Substitutions in an antibody Fv modelled against a bacterial catechol 2,3-dioxygenase-like lactoylglutathione lyase family enzyme

Target enzyme: MDYRIEVVTLPVSDVDVSLAFYRSLGFSVDVDYHPRDGFRVVQVTPPGSACSIQFGEGLTDAAPGSARTNYLVVDDLEAAHRELVANGIKIGDIQHKEPIDTWAGELVPGLDPERRPHASMAELSDPDGNTWTLQEINNR

Starting Fv: VH: QVQLVESGGGVVQPGRSLRLSCAASGFTIIKHDMHWVRQTTGKGLEWVAIIMKKKNKTYYADSVKGRLTISRDNSKNTLYLQMNSLRVEDTALYYCAREFFHPVILVINFDIWGQGTMVTVSS VL: DIQMTQSPSTLSASVGDRVTITCRASQSIEDYLAWYQQKPGKAPNLLIYKASYLQSGVPSRFSGSGSGTEFTLTISSLQPDDFATYYCQQYYYDITFGQGTRVEIK

A model of the two together, with the target as the first chain:
């Protein structure tokens, strides 16, 4: 049996504010559907992703901002970080794991000098405090 | 076997009240958005009301707001429609219906219907 | 309210005919449209959802198309079991149905 993660739900407070934020990250809007008061579904897809995220009104009982430590991966973190900063997105400084071969390694400032997969990362938060770790996977 | 069975219809004079019941079997109504839909020869199918699984939020067609009330009793697995201040135009065959909702595909349609209960409002 | 208008109101056809039923919305409903079949004395039965997706268990001779304001249900080769009334339903905002199309034996 083969599984795929299709959609992940994020708890938000103001749907329009969240939509504007994810659009500013370059995510495409697949759905904005609100057939009645108290129910709205917005679905957005990161460029190059088969998995989408949903948020809205009436979708979840989870507290706004409670989705933490989810991952977005990119091929070139330095270029992605620069682009996000240029677009006015608040994103944390680039850091890397040292030692890279342990899960519990310390975070050290800057890119991994060897640009190894999964070593370099930066954190960002959406307007409600849902967090994403932007991690570099393939730059060589 | 999934089934919905309506009851409580009848003939009443305008201005009177009636309560319809919809007994569900083979599934648990609290886990679904549930609807009433009515049908007349002249107007065909007309949506009436929804009670949502989440927070029991309700929503009504403009033609029935303030007169009809949807509710459910989860211990009896039964949906209700309280009909007050009935009008001749409320004459119809009343169905309860289960909404199938798929959050990924975003379809809202009625996959299970009852056989209906007839309400006739005439003087 | 979003008005749904079906045409024709009644259609006479023979077994084997290709049948086309049209549904028009008073404003764009994107593709949030379903088609139902109803036989006398029975509740409606879902055929098509999201304008073009065939419900499980529905014969492949049924198909749906359209988006925006114009939608079509097609039966490629009418069978005896297909003589019934057909309704479109929008669920873009609130829920409204077309007035129905009755398909009769010629």
């Amino acid at each position: 049996m083969d599984y795929r993660i299709e959609v992940v739900t994020l708890p938000v407070s103001d749907v329009d504010v969240s939509l504007a934020f994810y659009r500013s990250l370059g995510f495409s809007v697949d759905v904005d559907y609100h057939p009645r008061d108290g129910f709205r579904v917005v679905q957005v897809t990161p460029p190059g992703s088969a998995c989408s995220i949903q948020f809205g009104e009436g979708l979840t009982d989870a507290a706004p901002g409670s989705a933490r430590t989810n991952y977005l991966v990119v091929d070139d973190l330095e270029a992605a970080h620069r682009e996000l900063v240029a677009n006015g997105i608040k994103i944390g400084d680039i850091q890397h794991k040292e030692p890279i071969d342990t899960w519990a390694g310390e975070l050290v400032p800057g890119l991994d000098p060897e640009r190894r997969p999964h070593a370099s990362m930066a954190e960002l938060s959406d307007p409600d405090g849902n967090t994403w770790t932007l991690q570099e996977i393939n730059n060589r | 076997q999934v089934q919905l069975v309506e009851s409580g219809g009848g003939v009443v004079q305008p201005g009177r009240s009636l309560r319809l019941s919809c007994a569900a079997s083979g599934f648990t109504i609290i886990k679904h958005d549930m609807h009433w839909v009515r049908q007349t020869t002249g107007k065909g199918l007309e949506w009436v009301a929804i009670i949502m699984k989440k927070k029991n939020k309700t929503y009504y067609a403009d033609s029935v707001k303030g007169r009809l009330t949807i509710s459910r009793d989860n211990s009896k697995n039964t949906l209700y429609l309280q009909m007050n201040s009935l009008r001749v135009e409320d004459t119809a065959l009343y169905y309860c219906a289960r909404e199938f909702f798929h959050p990924v595909i975003l379809v809202i349609n009625f996959d299970i219907w009852g056989q209906g209960t007839m309400v006739t409002v005439s003087s | 309210d979003i008005q749904m208008t079906q045409s024709p109101s009644t259609l006479s056809a023979s077994v084997g005919d290709r049948v086309t039923i049209t549904c028009r919305a008073s404003q764009s409903i994107e593709d949030y449209l379903a088609w139902y079949q109803q036989k006398p004395g029975k509740a409606p039965n879902l055929l098509i959802y999201k304008a073009s997706y065939l419900q499980s268990g529905v014969p492949s001779r049924f198909s749906g198309s359209g988006s925006g304001t114009e939608f079509t249900l097609t039966i490629s080769s009418l069978q005896p079991d297909d003589f019934a009334t057909y309704y479109c339903q929008q669920y873009y905002y609130d829920i409204t149905f077309g007035q129905g199309t009755r398909v009769e034996i010629k």

Binder residues carry the prefix H: (heavy chain) or L: (light chain), and target residues carry none. Numbering is sequential along each chain and follows no antibody scheme. All structures and outcomes below were predicted by computation, and none was checked by experiment.

The site combined largely nonpolar strand residues (Val7, Val31, Tyr33, Val41 and the polar Gln54) with loop residues (Glu6, Pro35, Arg36, Phe39, Gly58 and Asp61). CDR-H3 lay across the strands, CDR-H2 faced the loops, and the light chain met Tyr33 and Pro35. The starting Fv served as the first running best.

1. L:Tyr32His altered a CDR-L1 residue whose ring rested against target Tyr33. Here the substitution lowered predicted binding sharply, and it was discarded. The complex could not be modelled with confidence, so no new contacts could be assigned. The smaller, more polar imidazole may have been a poor replacement for tyrosine in this aromatic pairing.

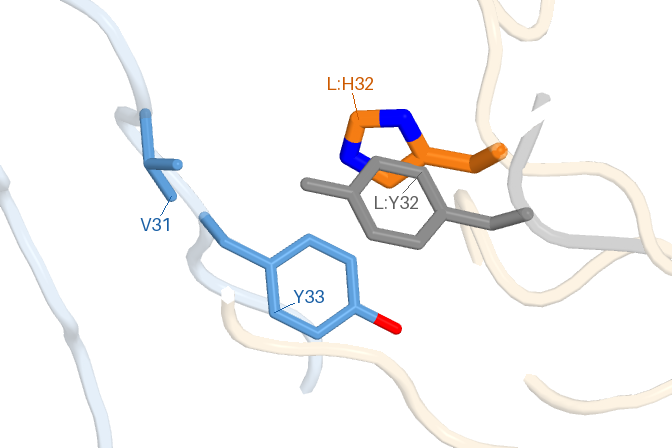
L:Tyr32His is shown near target Val31 and Tyr33, with the old side chain in gray, the new one in orange and target residues in blue. Dashes in these pictures mark polar contacts in a single prediction; the text follows the consensus of the predictions, so the two can differ.

2. H:Phe101Tyr added a hydroxyl to a CDR-H3 ring that packed against Phe39. Relative to the running best, the computed affinity was lowered, and phenylalanine was retained. The variant had no reliable binding pose. One possible reason is that the hydroxyl entered a nonpolar space with too little room or no hydrogen-bond partner.

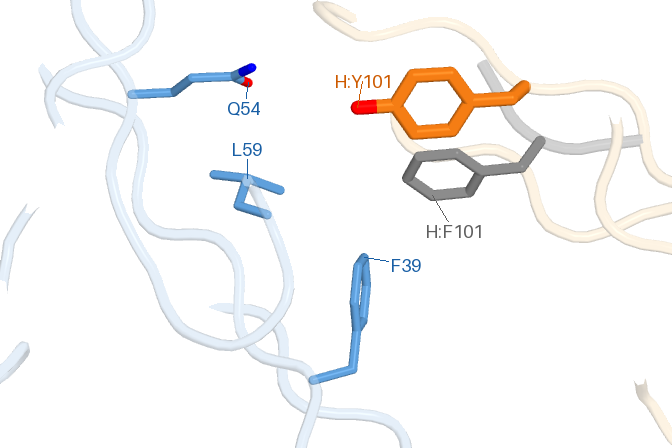
H:Phe101Tyr is shown with target Phe39, Gln54 and Leu59.

3. H:Pro103Ala replaced a CDR-H3 proline whose backbone formed a hydrogen bond with Gln54. The variant was predicted to bind about equally well, and the running best was unchanged. Alanine made no persistent contact with the target. This suggested that neither the proline ring nor its hydrogen bond was essential in this background.

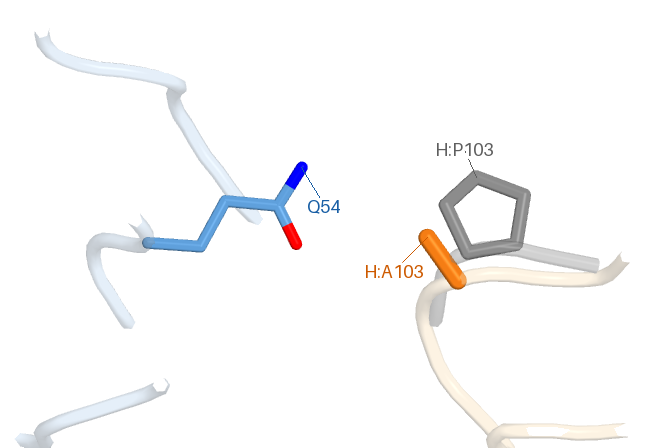
H:Pro103Ala is shown with target Gln54.

4. L:Tyr32Lys placed a flexible, positively charged side chain where the CDR-L1 tyrosine had contacted Tyr33. The modelled outcome for engagement of the target was a large loss, and the variant was dropped. Its placement on the target was uncertain. Together with the histidine result, this suggested a need for the broad ring surface of tyrosine, which neither replacement supplied.

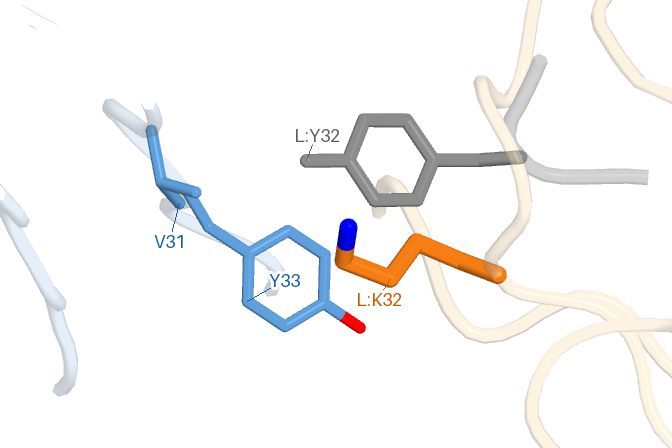
L:Tyr32Lys is shown with target Val31 and Tyr33.

5. H:Val104Asn exchanged a CDR-H3 valine, which lay against Glu6 and Val7, for a polar residue of similar size. The predicted outcome was a loss of binding, so valine stayed. No dependable pose emerged. An amide costs more to remove from water than a valine side chain does, which may have disfavored it here.

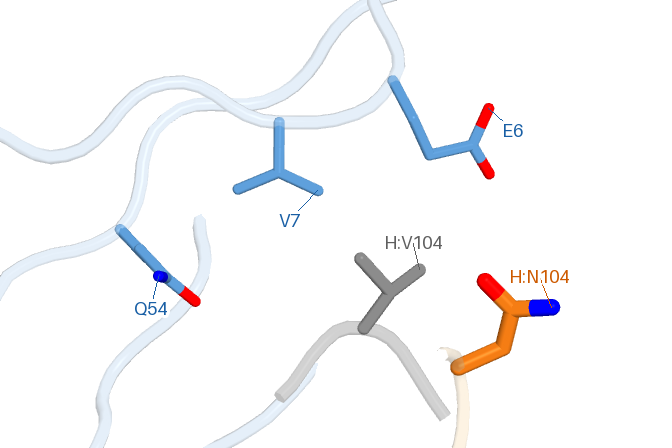
H:Val104Asn is shown with target Glu6, Val7 and Gln54.

6. H:Ile108Leu moved the branch point of a CDR-H3 side chain that touched Tyr33. Here the substitution kept predicted binding steady, and it was not adopted. Leucine still met Tyr33 and also reached Pro35 and Phe39. The wider contact brought no evident benefit, suggesting that either aliphatic shape suited this patch.

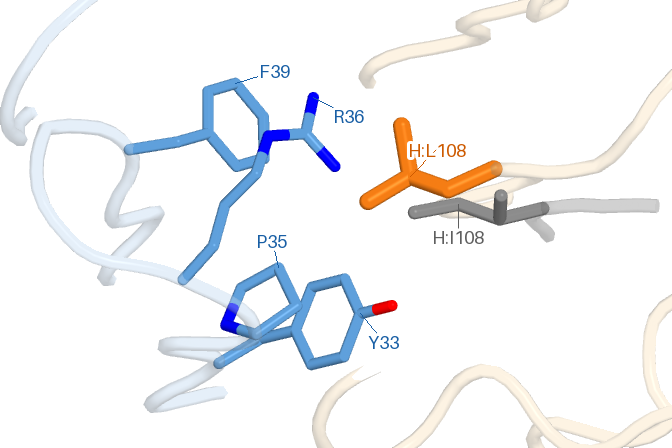
H:Ile108Leu is shown with target Tyr33, Pro35, Arg36 and Phe39.

7. H:Ile50Gln/H:Tyr59Val changed two CDR-H2 residues that both packed against Arg36. The expected affinity fell relative to the running best, and neither substitution was kept. The model did not settle on a trustworthy pose. A more polar residue at one position and a shorter one at the other may have weakened the packing around the arginine, but their effects could not be separated.

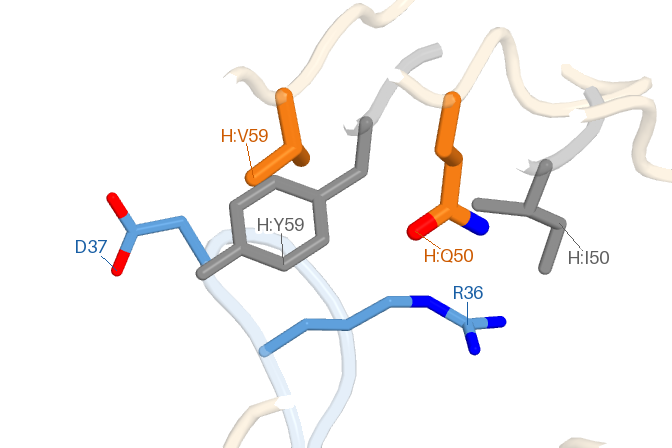
H:Ile50Gln/H:Tyr59Val is shown with target Arg36 and Asp37.

8. H:Leu106Pro replaced the CDR-H3 leucine that sat on the strand residues Val31 and Val41. The variant was predicted to bind worse and was set aside. Its contacts could not be established with confidence. Proline has less reach than leucine and restricts the backbone, and either property could have disturbed the fit against the valines.

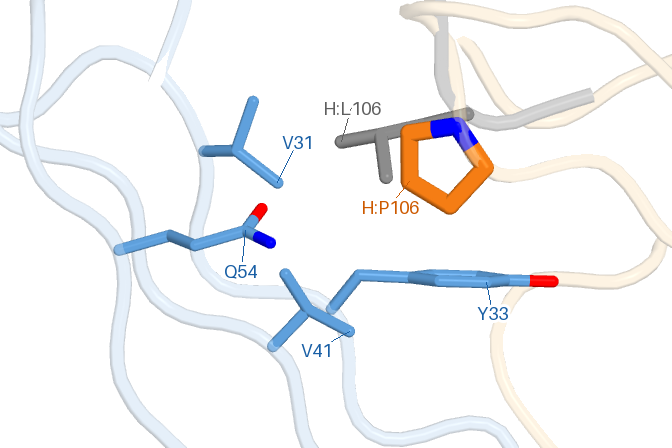
H:Leu106Pro is shown with target Val31, Tyr33, Val41 and Gln54.

9. H:Ile50Trp introduced a bulky indole where the CDR-H2 isoleucine had lain against Arg36. The computed effect on engagement of the target was a loss, and isoleucine was retained. No convincing pose was obtained. Tryptophan often stacks well with arginine, but it may have been too large for this position.

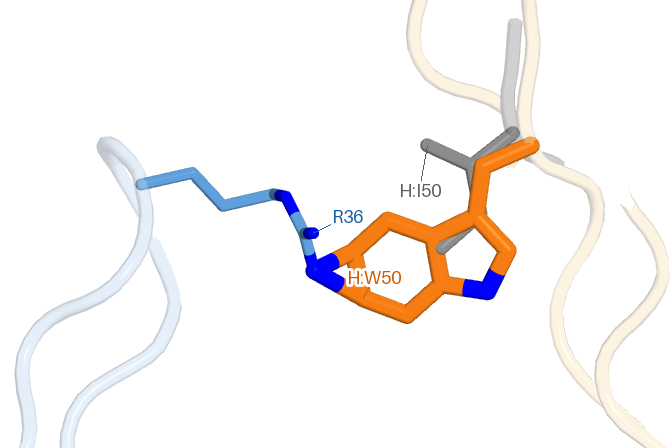
H:Ile50Trp is shown with target Arg36.

10. H:Lys54Phe replaced a CDR-H2 lysine that touched Gly58 and formed a salt bridge with Asp61. The predicted outcome was a gain in binding, and this variant became the running best. Phenylalanine lay along Gly58, Leu59, Thr60 and Asp61, while H:Met52 gained contact with Gly38 and H:Phe101 with Val41. Covering this loop with a ring probably outweighed the lost salt bridge, since ion pairs near solvent often contribute little.

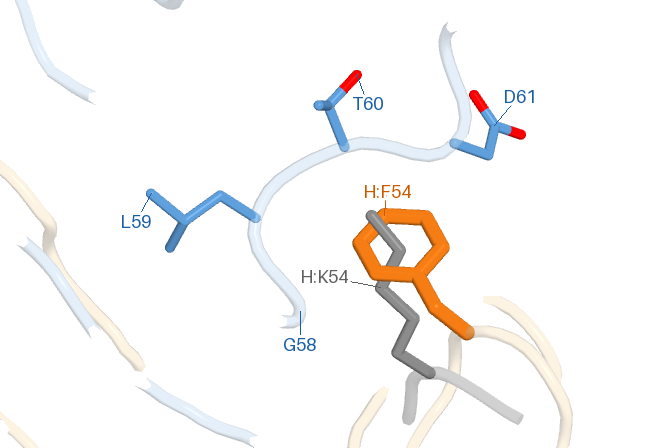
H:Lys54Phe is shown with target Gly58, Leu59, Thr60 and Asp61.

11. H:Leu106Ile, made in the H:Lys54Phe background, reshaped the side chain resting on Val31 and Val41. Here modelled binding held steady, and the running best stood. Isoleucine contacted Tyr33 and Val41 but not Val31. H:Met52 moved from Arg36 and Gly38 to Gly58, H:Ile108 reached Pro35, and a salt bridge between H:Asp33 and Arg36 was lost. These gains and losses may have cancelled.

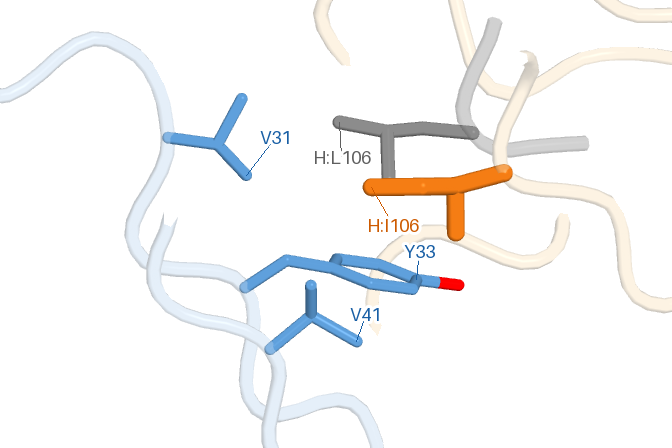
H:Leu106Ile is shown with target Val31, Tyr33 and Val41.

12. H:Ile108Leu was examined in the same background, where the isoleucine still touched Tyr33. Relative to the running best, the predicted affinity was neither raised nor lowered, and isoleucine remained. Leucine kept the Tyr33 contact and H:Phe101 acquired one, but H:Leu106 lost Val41. The position again appeared to accept either isomer.

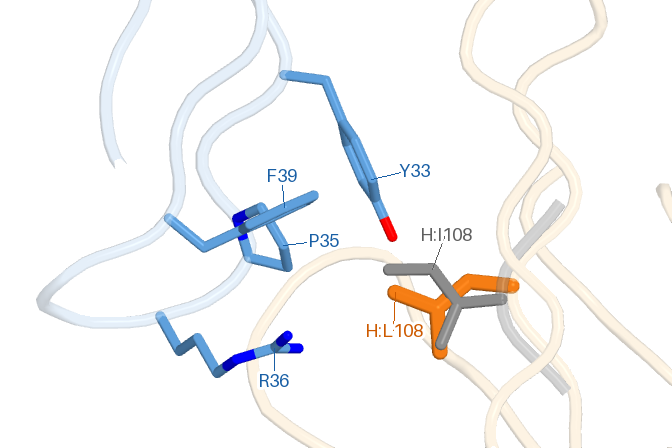
H:Ile108Leu is shown with target Tyr33, Pro35, Arg36 and Phe39.

13. H:Tyr59Leu/L:Tyr93Asn replaced a CDR-H2 tyrosine then contacting Arg36 and Asp37, and a CDR-L3 tyrosine resting on Pro35. The variant was predicted to bind better, and both substitutions were carried forward. The leucine packed against Arg36, whereas the asparagine only grazed Pro35. H:Lys57 now lay against Asp37 and formed a salt bridge with it, H:Val107 met Phe39, and H:Ile108 left Tyr33. The smaller side chains may have let this target loop settle differently, but neither substitution could be credited alone.

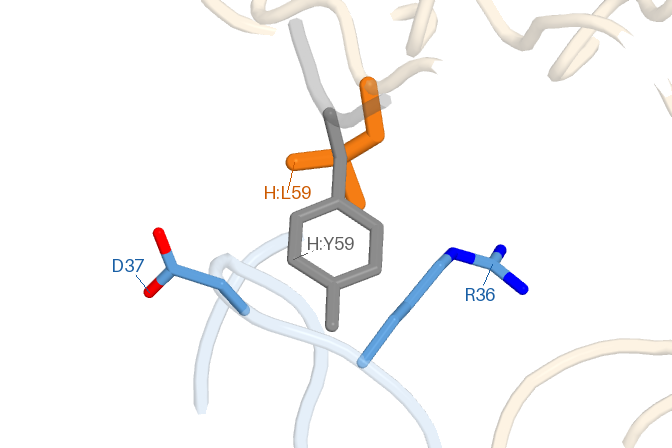
The H:Tyr59Leu substitution is shown with target Arg36 and Asp37.

14. H:Val104Asn was made in the new running best, where the valine packed against Glu6. The modelled result for engagement of the target was a loss, and the substitution was not kept. Asparagine stayed against Glu6 and formed a hydrogen bond with it, but H:Pro103 lost its backbone bond to Gln54 and H:Val107 left Phe39. The new bond apparently did not repay the cost of desolvating an amide and shifting CDR-H3, consistent with variant 5.

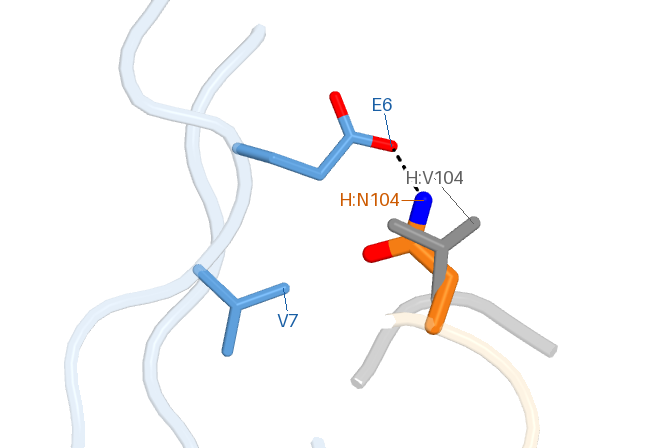
H:Val104Asn is shown with target Glu6 and Val7.

15. H:Leu106Ile was made in that same running best, where the leucine contacted Val31, Tyr33 and Val41. The computed outcome was a gain in binding, and the substitution was adopted. Isoleucine kept those partners and added Gln43. H:Ile108 packed against Tyr33 and Phe39, although H:Met52 left Arg36 and H:Val107 left Phe39. Because the same substitution had been neutral in variant 11, its benefit probably depended on the arrangement produced by H:Tyr59Leu/L:Tyr93Asn.

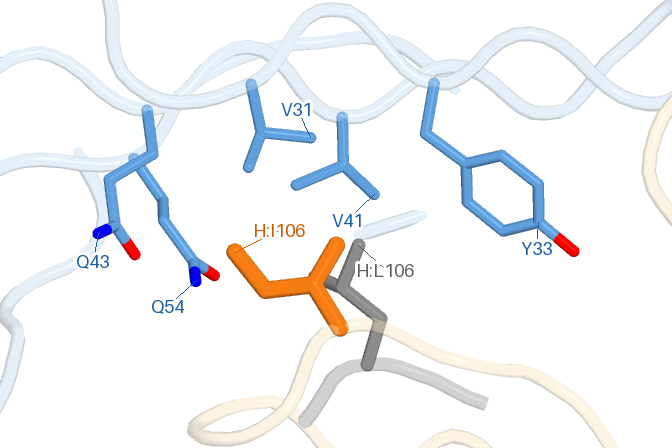
H:Leu106Ile is shown with target Val31, Tyr33, Val41, Gln43 and Gln54.

The best design overall was variant 15, which carried H:Lys54Phe/H:Tyr59Leu/H:Leu106Ile/L:Tyr93Asn. It was predicted to bind far better than the starting Fv, and its interface was modelled with confidence.

Final Fv: VH: QVQLVESGGGVVQPGRSLRLSCAASGFTIIKHDMHWVRQTTGKGLEWVAIIMKFKNKTLYADSVKGRLTISRDNSKNTLYLQMNSLRVEDTALYYCAREFFHPVIIVINFDIWGQGTMVTVSS VL: DIQMTQSPSTLSASVGDRVTITCRASQSIEDYLAWYQQKPGKAPNLLIYKASYLQSGVPSRFSGSGSGTEFTLTISSLQPDDFATYYCQQYYNDITFGQGTRVEIK

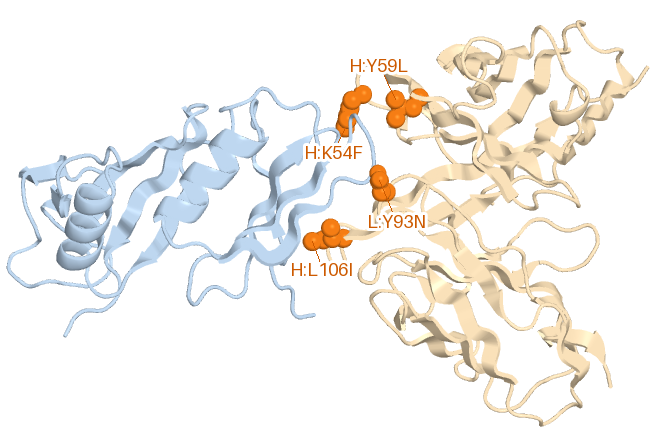
The whole final complex is shown with the target in pale blue, the binder in pale orange and the side chains that differ from the start as orange spheres.

Across the target's strands and neighboring Phe39, the predictions favored nonpolar CDR-H3 side chains: phenylalanine at H:101, valine at H:104, isoleucine at H:106 in the final background, and either isoleucine or leucine at H:108. They favored tyrosine at L:32 against Tyr33, where replacement caused the largest predicted losses, and phenylalanine over lysine at H:54 along the Gly58–Asp61 loop.

Around Arg36 and Asp37, the favored arrangement combined aliphatic packing with complementary charges. In the final model, H:Ile50 and H:Leu59 flanked Arg36, H:Asp33 and H:Glu99 formed salt bridges with it, and H:Lys57 paired with Asp37. Backbone hydrogen bonds joined L:Tyr91 to Tyr33 and L:Asp94 to Pro35. These charged and light-chain bonding residues were not varied, so their importance was only inferred.

The predictions disfavored histidine or lysine at L:32, tyrosine at H:101, asparagine at H:104, proline at H:106, tryptophan at H:50 and the H:Ile50Gln/H:Tyr59Val pair. Overall, they favored well-fitted nonpolar surface over added polar groups at the packing positions.